# Mutating a nanobody against a DUF429 protein

The starting design is a 125-residue nanobody modelled against a DUF429 domain-containing protein from Thermoprotei. All structures and binding outcomes here are computed, not measured.

Target sequence: MGKIRVCGLDLAGKESNPSGVAFVTNGCLEEYLVLYSDEEIISKILANNVSVVAIDAPLSHAKGYRKVDLKMIKKGFKLLPPGWKGMKMLVKRAINIKKAIESKGIVVIETHPLSALKNTGILNLKESLSAFVNLKDADLTGLSKDIIDAIICSAVAWAYIKNEIEIISDIDGEIVLLKRVR

Starting nanobody: EVQLLESGGGLVQPGGSLRLSCAASGRSFNSFNMGWFRQAPGKGREFVATIKAKDGSTYYGDSVKGRFTISRDNSKNTAYLQMNSLRAEDTAVYYCAAMRSGLKRYENEDWYLYWGQGTQVTVSS

Co-folded model of the target and the binder:
């Protein structure tokens, strides 16, 4: 039996702010923490021998919205445009991290935690997450938003492995969501 | 959820041929690369072959290259392993496995999520 490990990354726009990082192994949430620098994040991911990283950040540039963002909006999701001044720093950072970890054979996917959860049709956070990963009785009420979002991203990464996802795509990107449950 | 069921194993003489089948249940067959691994008594699991979902590209372990052929039939949700010129050292339990298309490292068993129970192949006179 294999040991498949995935990572969720809730990336902040700059290194002075905390980024959430979460790991799931064989469907079980095992570790979550905050990290700051690109070097810390990349090193942690590489040390954990993960197959997929799901990042809460756009992985392509645009002057405003991407075409994939417009598809998300048409489906009722809310996103910020990657071309917005504040978002440009996040996008640049995300692309650099993506390049570093992809060079080691790791697959990187883009997700949006709030939209991923909304797509399931389940309103309760713990119930929605538990449909996709074993939370091992983690107390979500005590965790920061950065960590919660990273855990959601890790659930998307695990669902990707299981093909329990929905992908919204266009010529300029793909956004991976959790599949509809209800 | 994908369930995999191997069939076609058995006893065969050296130089003979055998065709293994791996039937996949579930609606996602086209989203998975399909692979075969084998395990001889007292040894670790060895990569045999993989066929990609997207373009049908194939990859083989060095010990079986030129003798074994992997294929898939998406209309039947089934992968096949045609084994020709069989040798005593091919004796093993053969496992079908599936990994999400888009993933890499086809020879690494740790990247395959779904596994069959295995089918015995014995090459003996």
């Amino acid at each position: 039996m294999g040991k498949i490990r995935v990572c969720g990354l809730d990336l902040a726009g700059k290194e002075s702010n905390p980024s959430g990082v979460a790991f799931v192994t064989n469907g079980c949430l095992e570790e979550y923490l905050v990290l700051y620098s690109d070097e810390e994040i990349i090193s942690k991911i590489l040390a954990n021998n993960v197959s997929v990283v799901a990042i809460d950040a756009p992985l392509s540039h645009a002057k405003g919205y991407r075409k994939v963002d417009l598809k998300m909006i048409k489906k009722g999701f809310k996103l910020l445009p990657p071309g917005w001044k504040g978002m440009k720093m996040l996008v640049k950072r995300a692309i650099n991290i993506k390049k570093a970890i992809e060079s080691k054979g790791i697959v990187v996917i883009e997700t949006h935690p709030l939209s991923a959860l909304k797509n399931t049709g389940i309103l309760n956070l713990k119930e929605s997450l538990s449909a996709f990963v074993n939370l091992k009785d983690a107390d979500l009420t005590g965790l920061s938003k950065d960590i919660i979002d990273a855990i959601i991203c890790s659930a998307v990464a695990w669902a990707y492995i299981k093909n329990e996802i929905e992908i919204i795509s266009d010529i300029d990107g793909e956004i991976v969501l959790l599949k509809r449950v209800r | 959820e994908v369930q995999l069921l191997e069939s076609g194993g058995g006893l065969v003489q050296p130089g003979g041929s055998l065709r293994l089948s791996c039937a996949a249940s579930g609606r996602s067959f086209n989203s998975f690369n399909m692979g075969w691994f084998r395990q001889a008594p007292g040894k670790g699991r060895e990569f045999v072959a993989t066929i990609k979902a997207k373009d049908g590209s194939t990859y083989y372990g060095d010990s079986v290259k030129g003798r074994f052929t992997i294929s898939r039939d998406n209309s039947k949700n089934t992968a096949y392993l045609q084994m020709n010129s069989l040798r005593a050292e091919d004796t093993a339990v053969y496992y079908c496995a599936a990994m999400r298309s888009g993933l890499k490292r086809y020879e690494n068993e740790d990247w395959y999520l779904y596994w069959g129970q295995g089918t015995q192949v014995t090459v003996s006179s």

Residues are numbered sequentially along each chain, not by an antibody scheme. In CDR1, Ser28, Ser31 and Phe32 gather around target Asn163. In CDR3, Arg100 hydrogen-bonds to target Asn163 and the backbone of target Tyr160, and Arg105 to the backbone of target Lys104. Binder Leu103 and Leu113 cover a largely hydrophobic surface that includes target Ile4, Val107 and Ile161, while binder Asp110 and Trp111 meet target Gly2 and Ser51, respectively.

Each candidate mutates the parent, meaning the best nanobody so far, and is compared with it.

## Candidate 1

With Phe32→Val and Arg105→Ser, predicted binding drops sharply. In the parent, Phe32 rests against target Asn163 and Arg105 bonds to the target Lys104 backbone. Shorter side chains may fail to reach these partners, but the complex cannot be modelled reliably and neither mutation can be singled out.

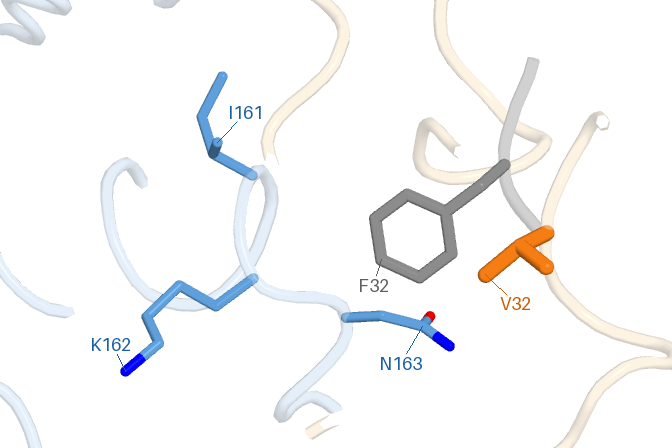
Phe32→Val beside target Ile161, Lys162 and Asn163, with the old side chain gray, the new one orange and target residues blue. In every panel, a dashed line is a polar contact in that particular model; the text goes by what most predictions agree on, which may be fewer bonds.

## Candidate 2

Arg100→Tyr greatly loosens the modelled grip. The flexible arginine lies along target Tyr160, Ile161 and Asn163 while donating hydrogen bonds. A rigid ring probably cannot do both jobs, although no dependable placement emerges to show this.

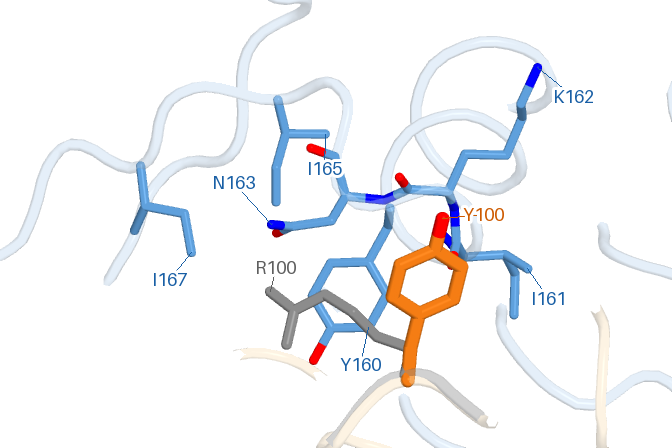
Arg100→Tyr laid onto the parent's pose, near target Tyr160, Ile161 and Asn163.

## Candidate 3

After Ser31→Asn, computed binding stays about level. Asparagine still touches target Asn163, but both it and binder Ser28 now lack hydrogen bonds to that residue. Binder Arg105 gains one to target Asn49, perhaps compensating. The parent is retained.

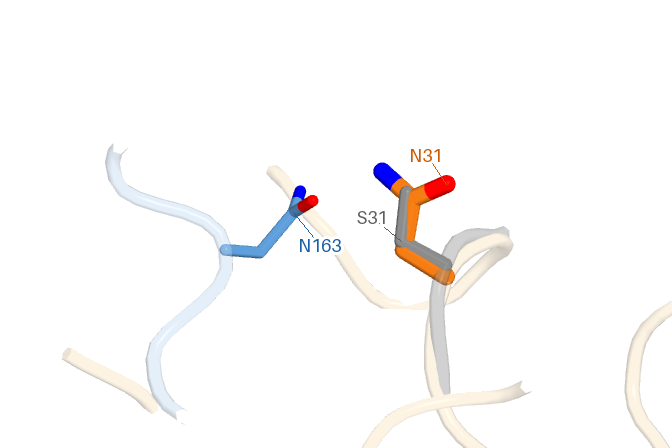
Ser31→Asn beside target Asn163.

## Candidate 4

In the Trp111→Thr variant, predicted recognition of the target improves. Tryptophan leans on target Ser51, whereas threonine only grazes target Ile4. Elsewhere, binder Leu103 reaches target Tyr160, and binder Arg105 gains hydrogen bonds to target Asn49 and the Val50 backbone, while Ser28 and Phe32 lose their hold on target Asn163.

Removing the bulky ring may let CDR3 settle more favorably. This candidate becomes the parent.

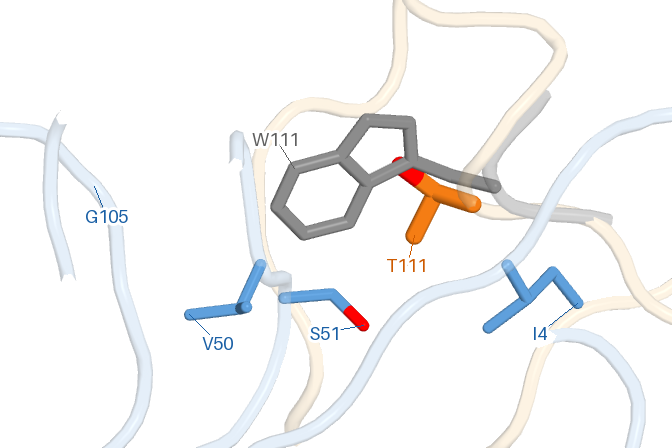
Trp111→Thr among target Ile4, Val50, Ser51 and Gly105.

## Candidate 5

For Arg105→Asn, predicted affinity falls. Arginine hydrogen-bonds to target Asn49 and the backbones of target Val50 and Lys104, but asparagine merely brushes target Gly105. Though polar, it seems too short to bridge these partners.

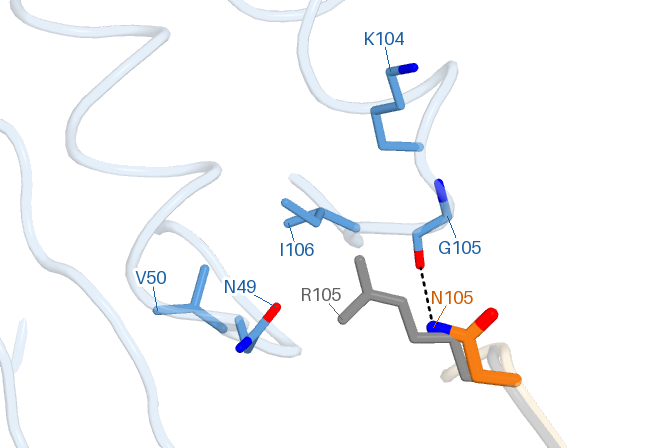
Arg105→Asn near target Asn49, Val50, Lys104 and Gly105.

## Candidate 6

With Lys104→Tyr in the binder, modelled binding drops. Tyrosine keeps the lysine's contact with target Gly105 and adds target Val107, so the contacts do not explain the decline.

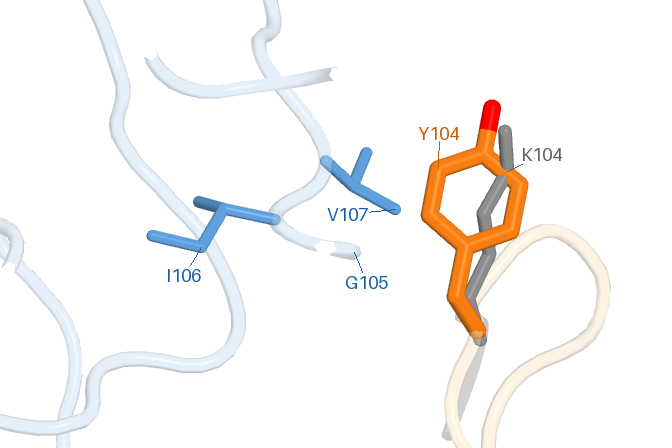
Binder Lys104→Tyr beside target Gly105, Ile106 and Val107.

## Candidate 7

Asp110→Tyr loosens the predicted grip. Aspartate sits against target Lys3 and hydrogen-bonds to its backbone. Tyrosine touches target Gly2 and Lys3 without that bond, suggesting that ring contact is a poor substitute for a compact acceptor here.

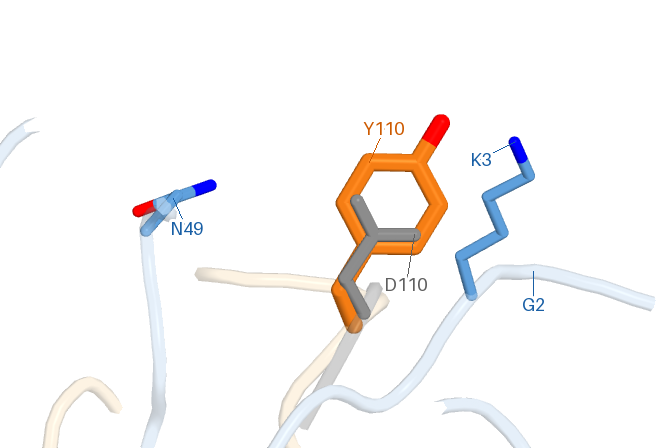
Asp110→Tyr near target Gly2, Lys3 and Asn49.

## Candidate 8

After Gly102→Asn and Thr111→Phe, computed binding moves steeply downward. The original residues only skim target Val107 and Ile4, respectively, and the variant has no trustworthy docked arrangement. Restoring a ring at 111 may crowd the loop, but this pair cannot isolate the cause.

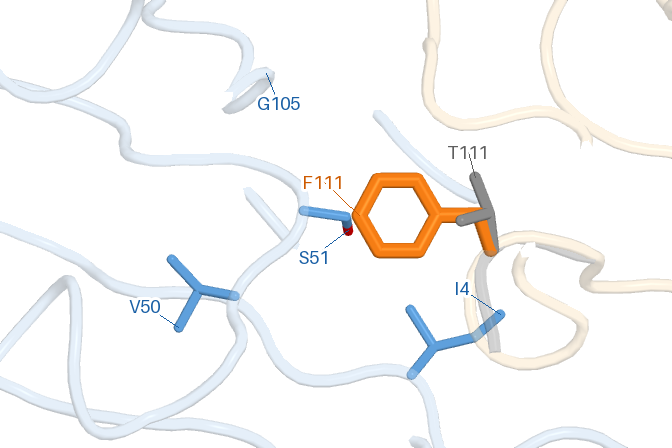
Thr111→Phe among target Ile4, Val50, Ser51 and Gly105.

## Candidate 9

In the variant with Leu103→Phe and Asn108→Gly, predicted recognition is far poorer. Leucine nestles among target Val107, Tyr160 and Ile161, while asparagine lightly touches target Asn49. The new placement is uncertain. Phenylalanine might fit badly, or glycine might make the loop too flexible.

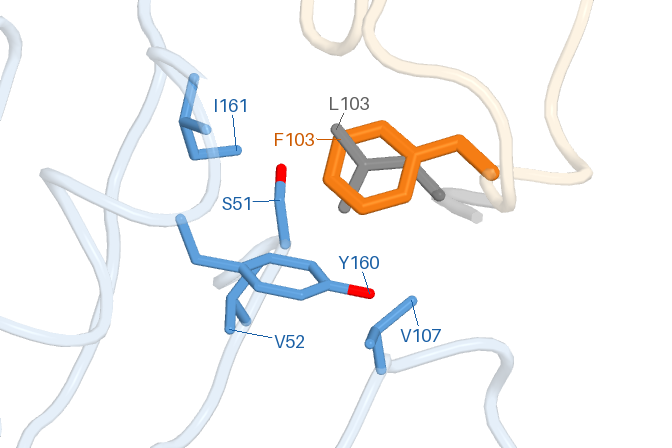
Leu103→Phe near target Val107, Tyr160 and Ile161.

## Candidate 10

For Ser31→Asn, now on the Thr111 parent, predicted affinity stays about level. Asparagine preserves serine's hydrogen bond to target Asn163 and adds some surface contact. Either small polar residue appears adequate, and serine stays.

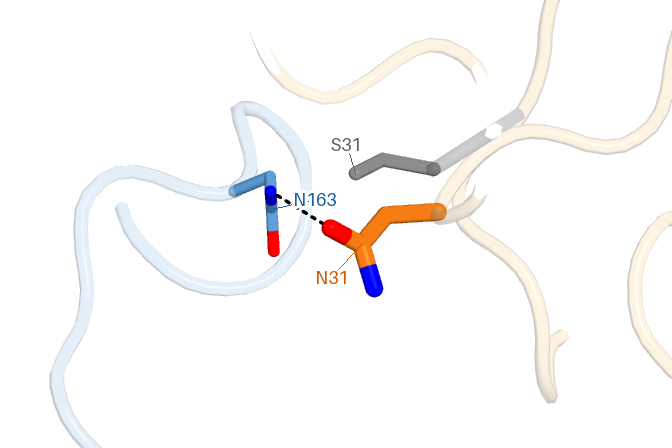
Ser31→Asn next to target Asn163.

## Candidate 11

With Gly102→Asn alone, modelled binding drops. Where glycine only grazes target Val107, asparagine hydrogen-bonds to target Tyr160, but binder Leu103 loses its contact with that tyrosine. The new bond may not repay the lost packing. The decline is milder than in candidate 8, suggesting that Phe111 adds a penalty there.

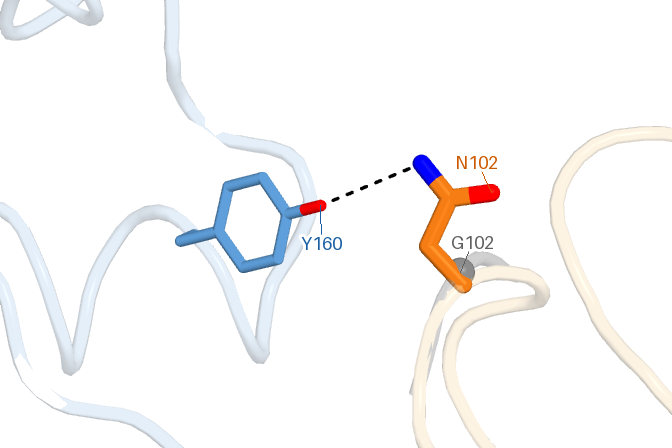
Gly102→Asn beside target Tyr160.

## Candidate 12

Phe32→Tyr leaves the predicted grip much as it was. Phenylalanine skims target Ile161 and Lys162, and tyrosine skims target Lys162 and Asn163, while binder Arg100 loses some contact with target Asn163. The ring appears peripheral, so Phe32 is kept.

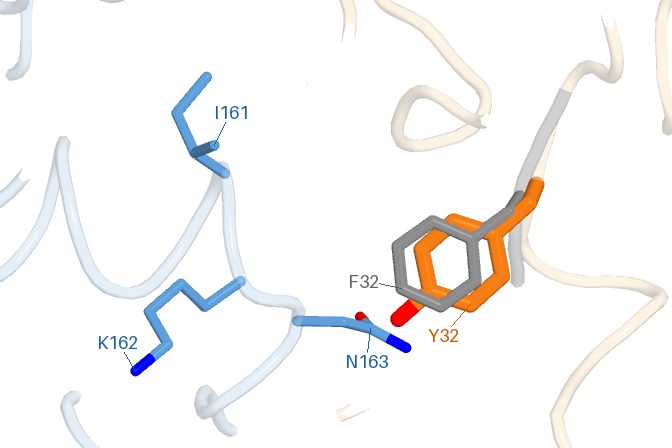
Phe32→Tyr near target Ile161, Lys162 and Asn163.

## Candidate 13

After Arg100→Ser and Leu103→Pro, computed binding falls steeply. Both original residues contact target Tyr160 and Ile161, and without them no convincing complex is obtained. Serine lacks arginine's reach and proline constrains the backbone, so either could be responsible.

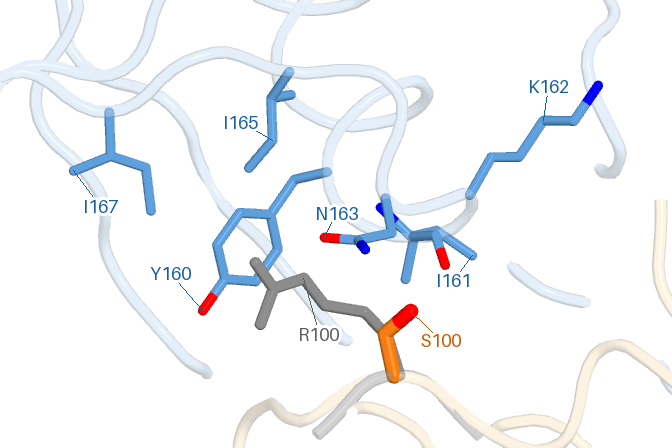
Arg100→Ser laid onto the parent's pose, near target Tyr160, Ile161 and Asn163.

## Candidate 14

In the variant with Gly102→Phe and Thr111→Asn, predicted recognition improves. Both positions previously make only glancing contact. Now Phe102 lies against target Tyr160 and Ile161, and Asn111 hydrogen-bonds to target Ser51. Binder Leu103 also reaches target Ser51, and binder Asn108 bonds to target Asn49. Binder Arg100 gives up target Tyr160 and its bond to Asn163, bonding instead to the target Ile161 backbone.

A ring plausibly suits the hydrophobic patch, and an amide the serine hydroxyl, but the credit cannot be divided. Both mutations pass into the new parent.

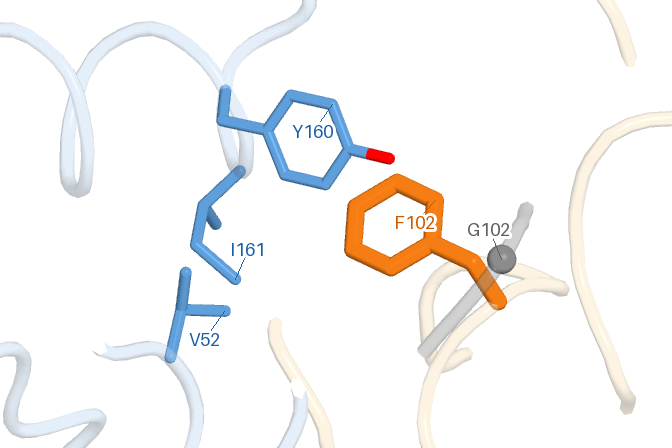
Gly102→Phe beside target Val52, Tyr160 and Ile161.

## Candidate 15

For Leu103→Pro with Asn111→Thr, predicted affinity falls sharply. The mutations remove the leucine resting on target Ser51 and Ile161 and the amide bonded to target Ser51, leaving no reliable binding mode. Threonine serves in an earlier parent, so proline is the likelier cause, though it is not tested alone.

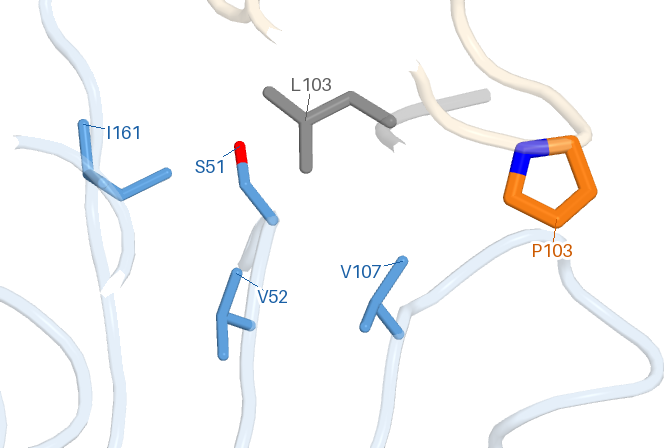
Leu103→Pro laid onto the parent's pose, among target Ser51, Val52, Val107 and Ile161.

## Candidate 16

With Asp110→Ala and Leu113→Ile, modelled binding drops greatly. Alanine loses aspartate's hydrogen bonds to target Asn49 and the Lys3 backbone, keeping only faint contacts. Isoleucine, which branches closer to the backbone than leucine, retains target Ile4 but loses target Ile161. Either loss could matter.

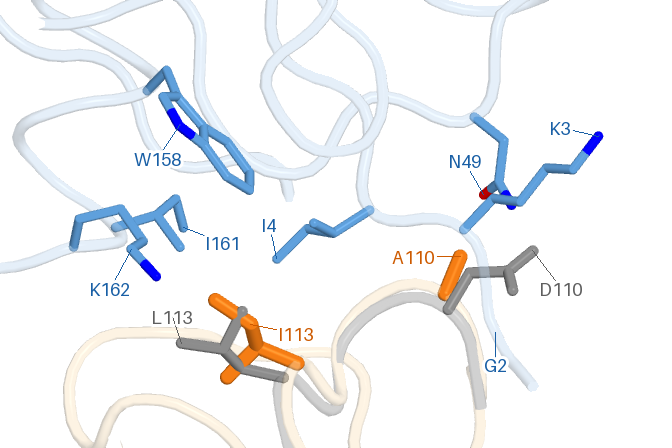
Asp110→Ala and Leu113→Ile near target Lys3, Ile4, Asn49 and Ile161.

## Candidate 17

Together, Leu103→Ile and Tyr112→Glu greatly loosen the predicted grip. In the parent, leucine meets target Ser51 and Ile161, and tyrosine brushes target Gly2 and Ile4. The variant cannot be placed with confidence. Altered branching at 103 and a charge near target Ile4 are both possible causes.

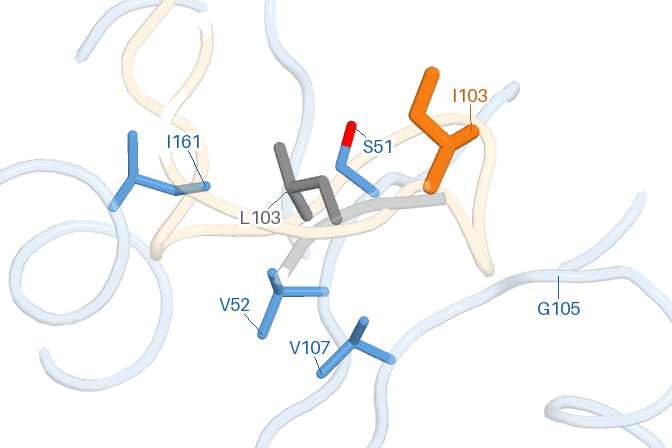
Leu103→Ile laid onto the parent's pose, among target Ser51, Val52, Val107 and Ile161.

## Candidate 18

After Leu103→Gln and Asp110→Leu, computed binding moves far downward. A polar side chain replaces the leucine against target Ile161, and a nonpolar one replaces the aspartate bonded to target Lys3 and Asn49. Both seem chemically mismatched, but there is no credible structure to tell their effects apart.

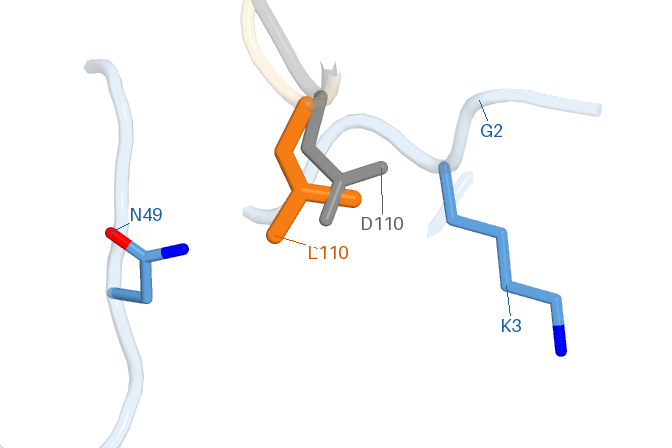
Asp110→Leu near target Gly2, Lys3 and Asn49.

## The resulting design

Candidate 14 is the best overall. It differs from the start by Gly102→Phe and Trp111→Asn, the latter reached through threonine. It is predicted to bind far better than the starting design, with moderate confidence in the modelled interface.

Final nanobody: EVQLLESGGGLVQPGGSLRLSCAASGRSFNSFNMGWFRQAPGKGREFVATIKAKDGSTYYGDSVKGRFTISRDNSKNTAYLQMNSLRAEDTAVYYCAAMRSFLKRYENEDNYLYWGQGTQVTVSS

CDR3 supplies most of the interface. In the framework, Glu1 forms a salt bridge with target Lys162 and Trp115 rests on target Met1 and Gly2, though neither is tested by mutation.

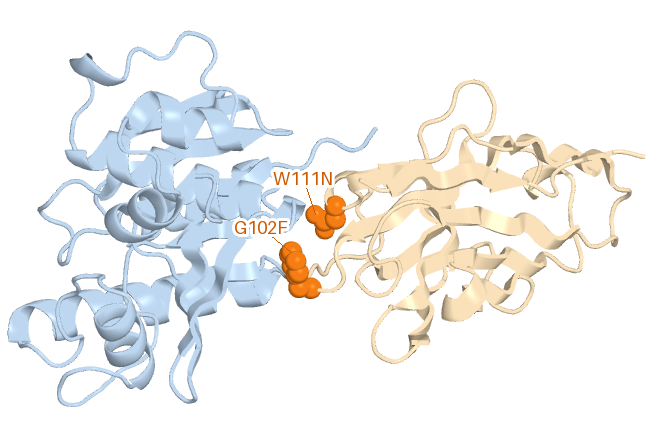
The whole final complex, with the target pale blue, the binder pale orange and side chains that differ from the start as orange spheres.

## What this target wants

The predictions favor hydrophobic cover around target Ile161, supplied by binder Phe102, Leu103 and Leu113, which also reach target Tyr160, Ser51 and Ile4, respectively. Every candidate replacing either leucine fares far worse, although each carries a second mutation.

Around this patch, they favor polar side chains of suitable reach. Long arginines at binder positions 100 and 105 bond to the target backbone at Ile161 and Val50. Compact Asp110 bonds to target Asn49 and the Lys3 backbone, with binder Asn108 also engaging target Asn49. Position 111 does best with a small polar residue facing target Ser51. CDR1 positions 31 and 32 tolerate the conservative mutations tried, without gain.

The models argue against tyrosine at binder positions 100, 104 and 110, asparagine at 102 and 105, and a bulky ring at 111. An added contact or hydrogen bond does not by itself improve predicted binding, and each is best judged alongside what the rest of the loop gains or gives up.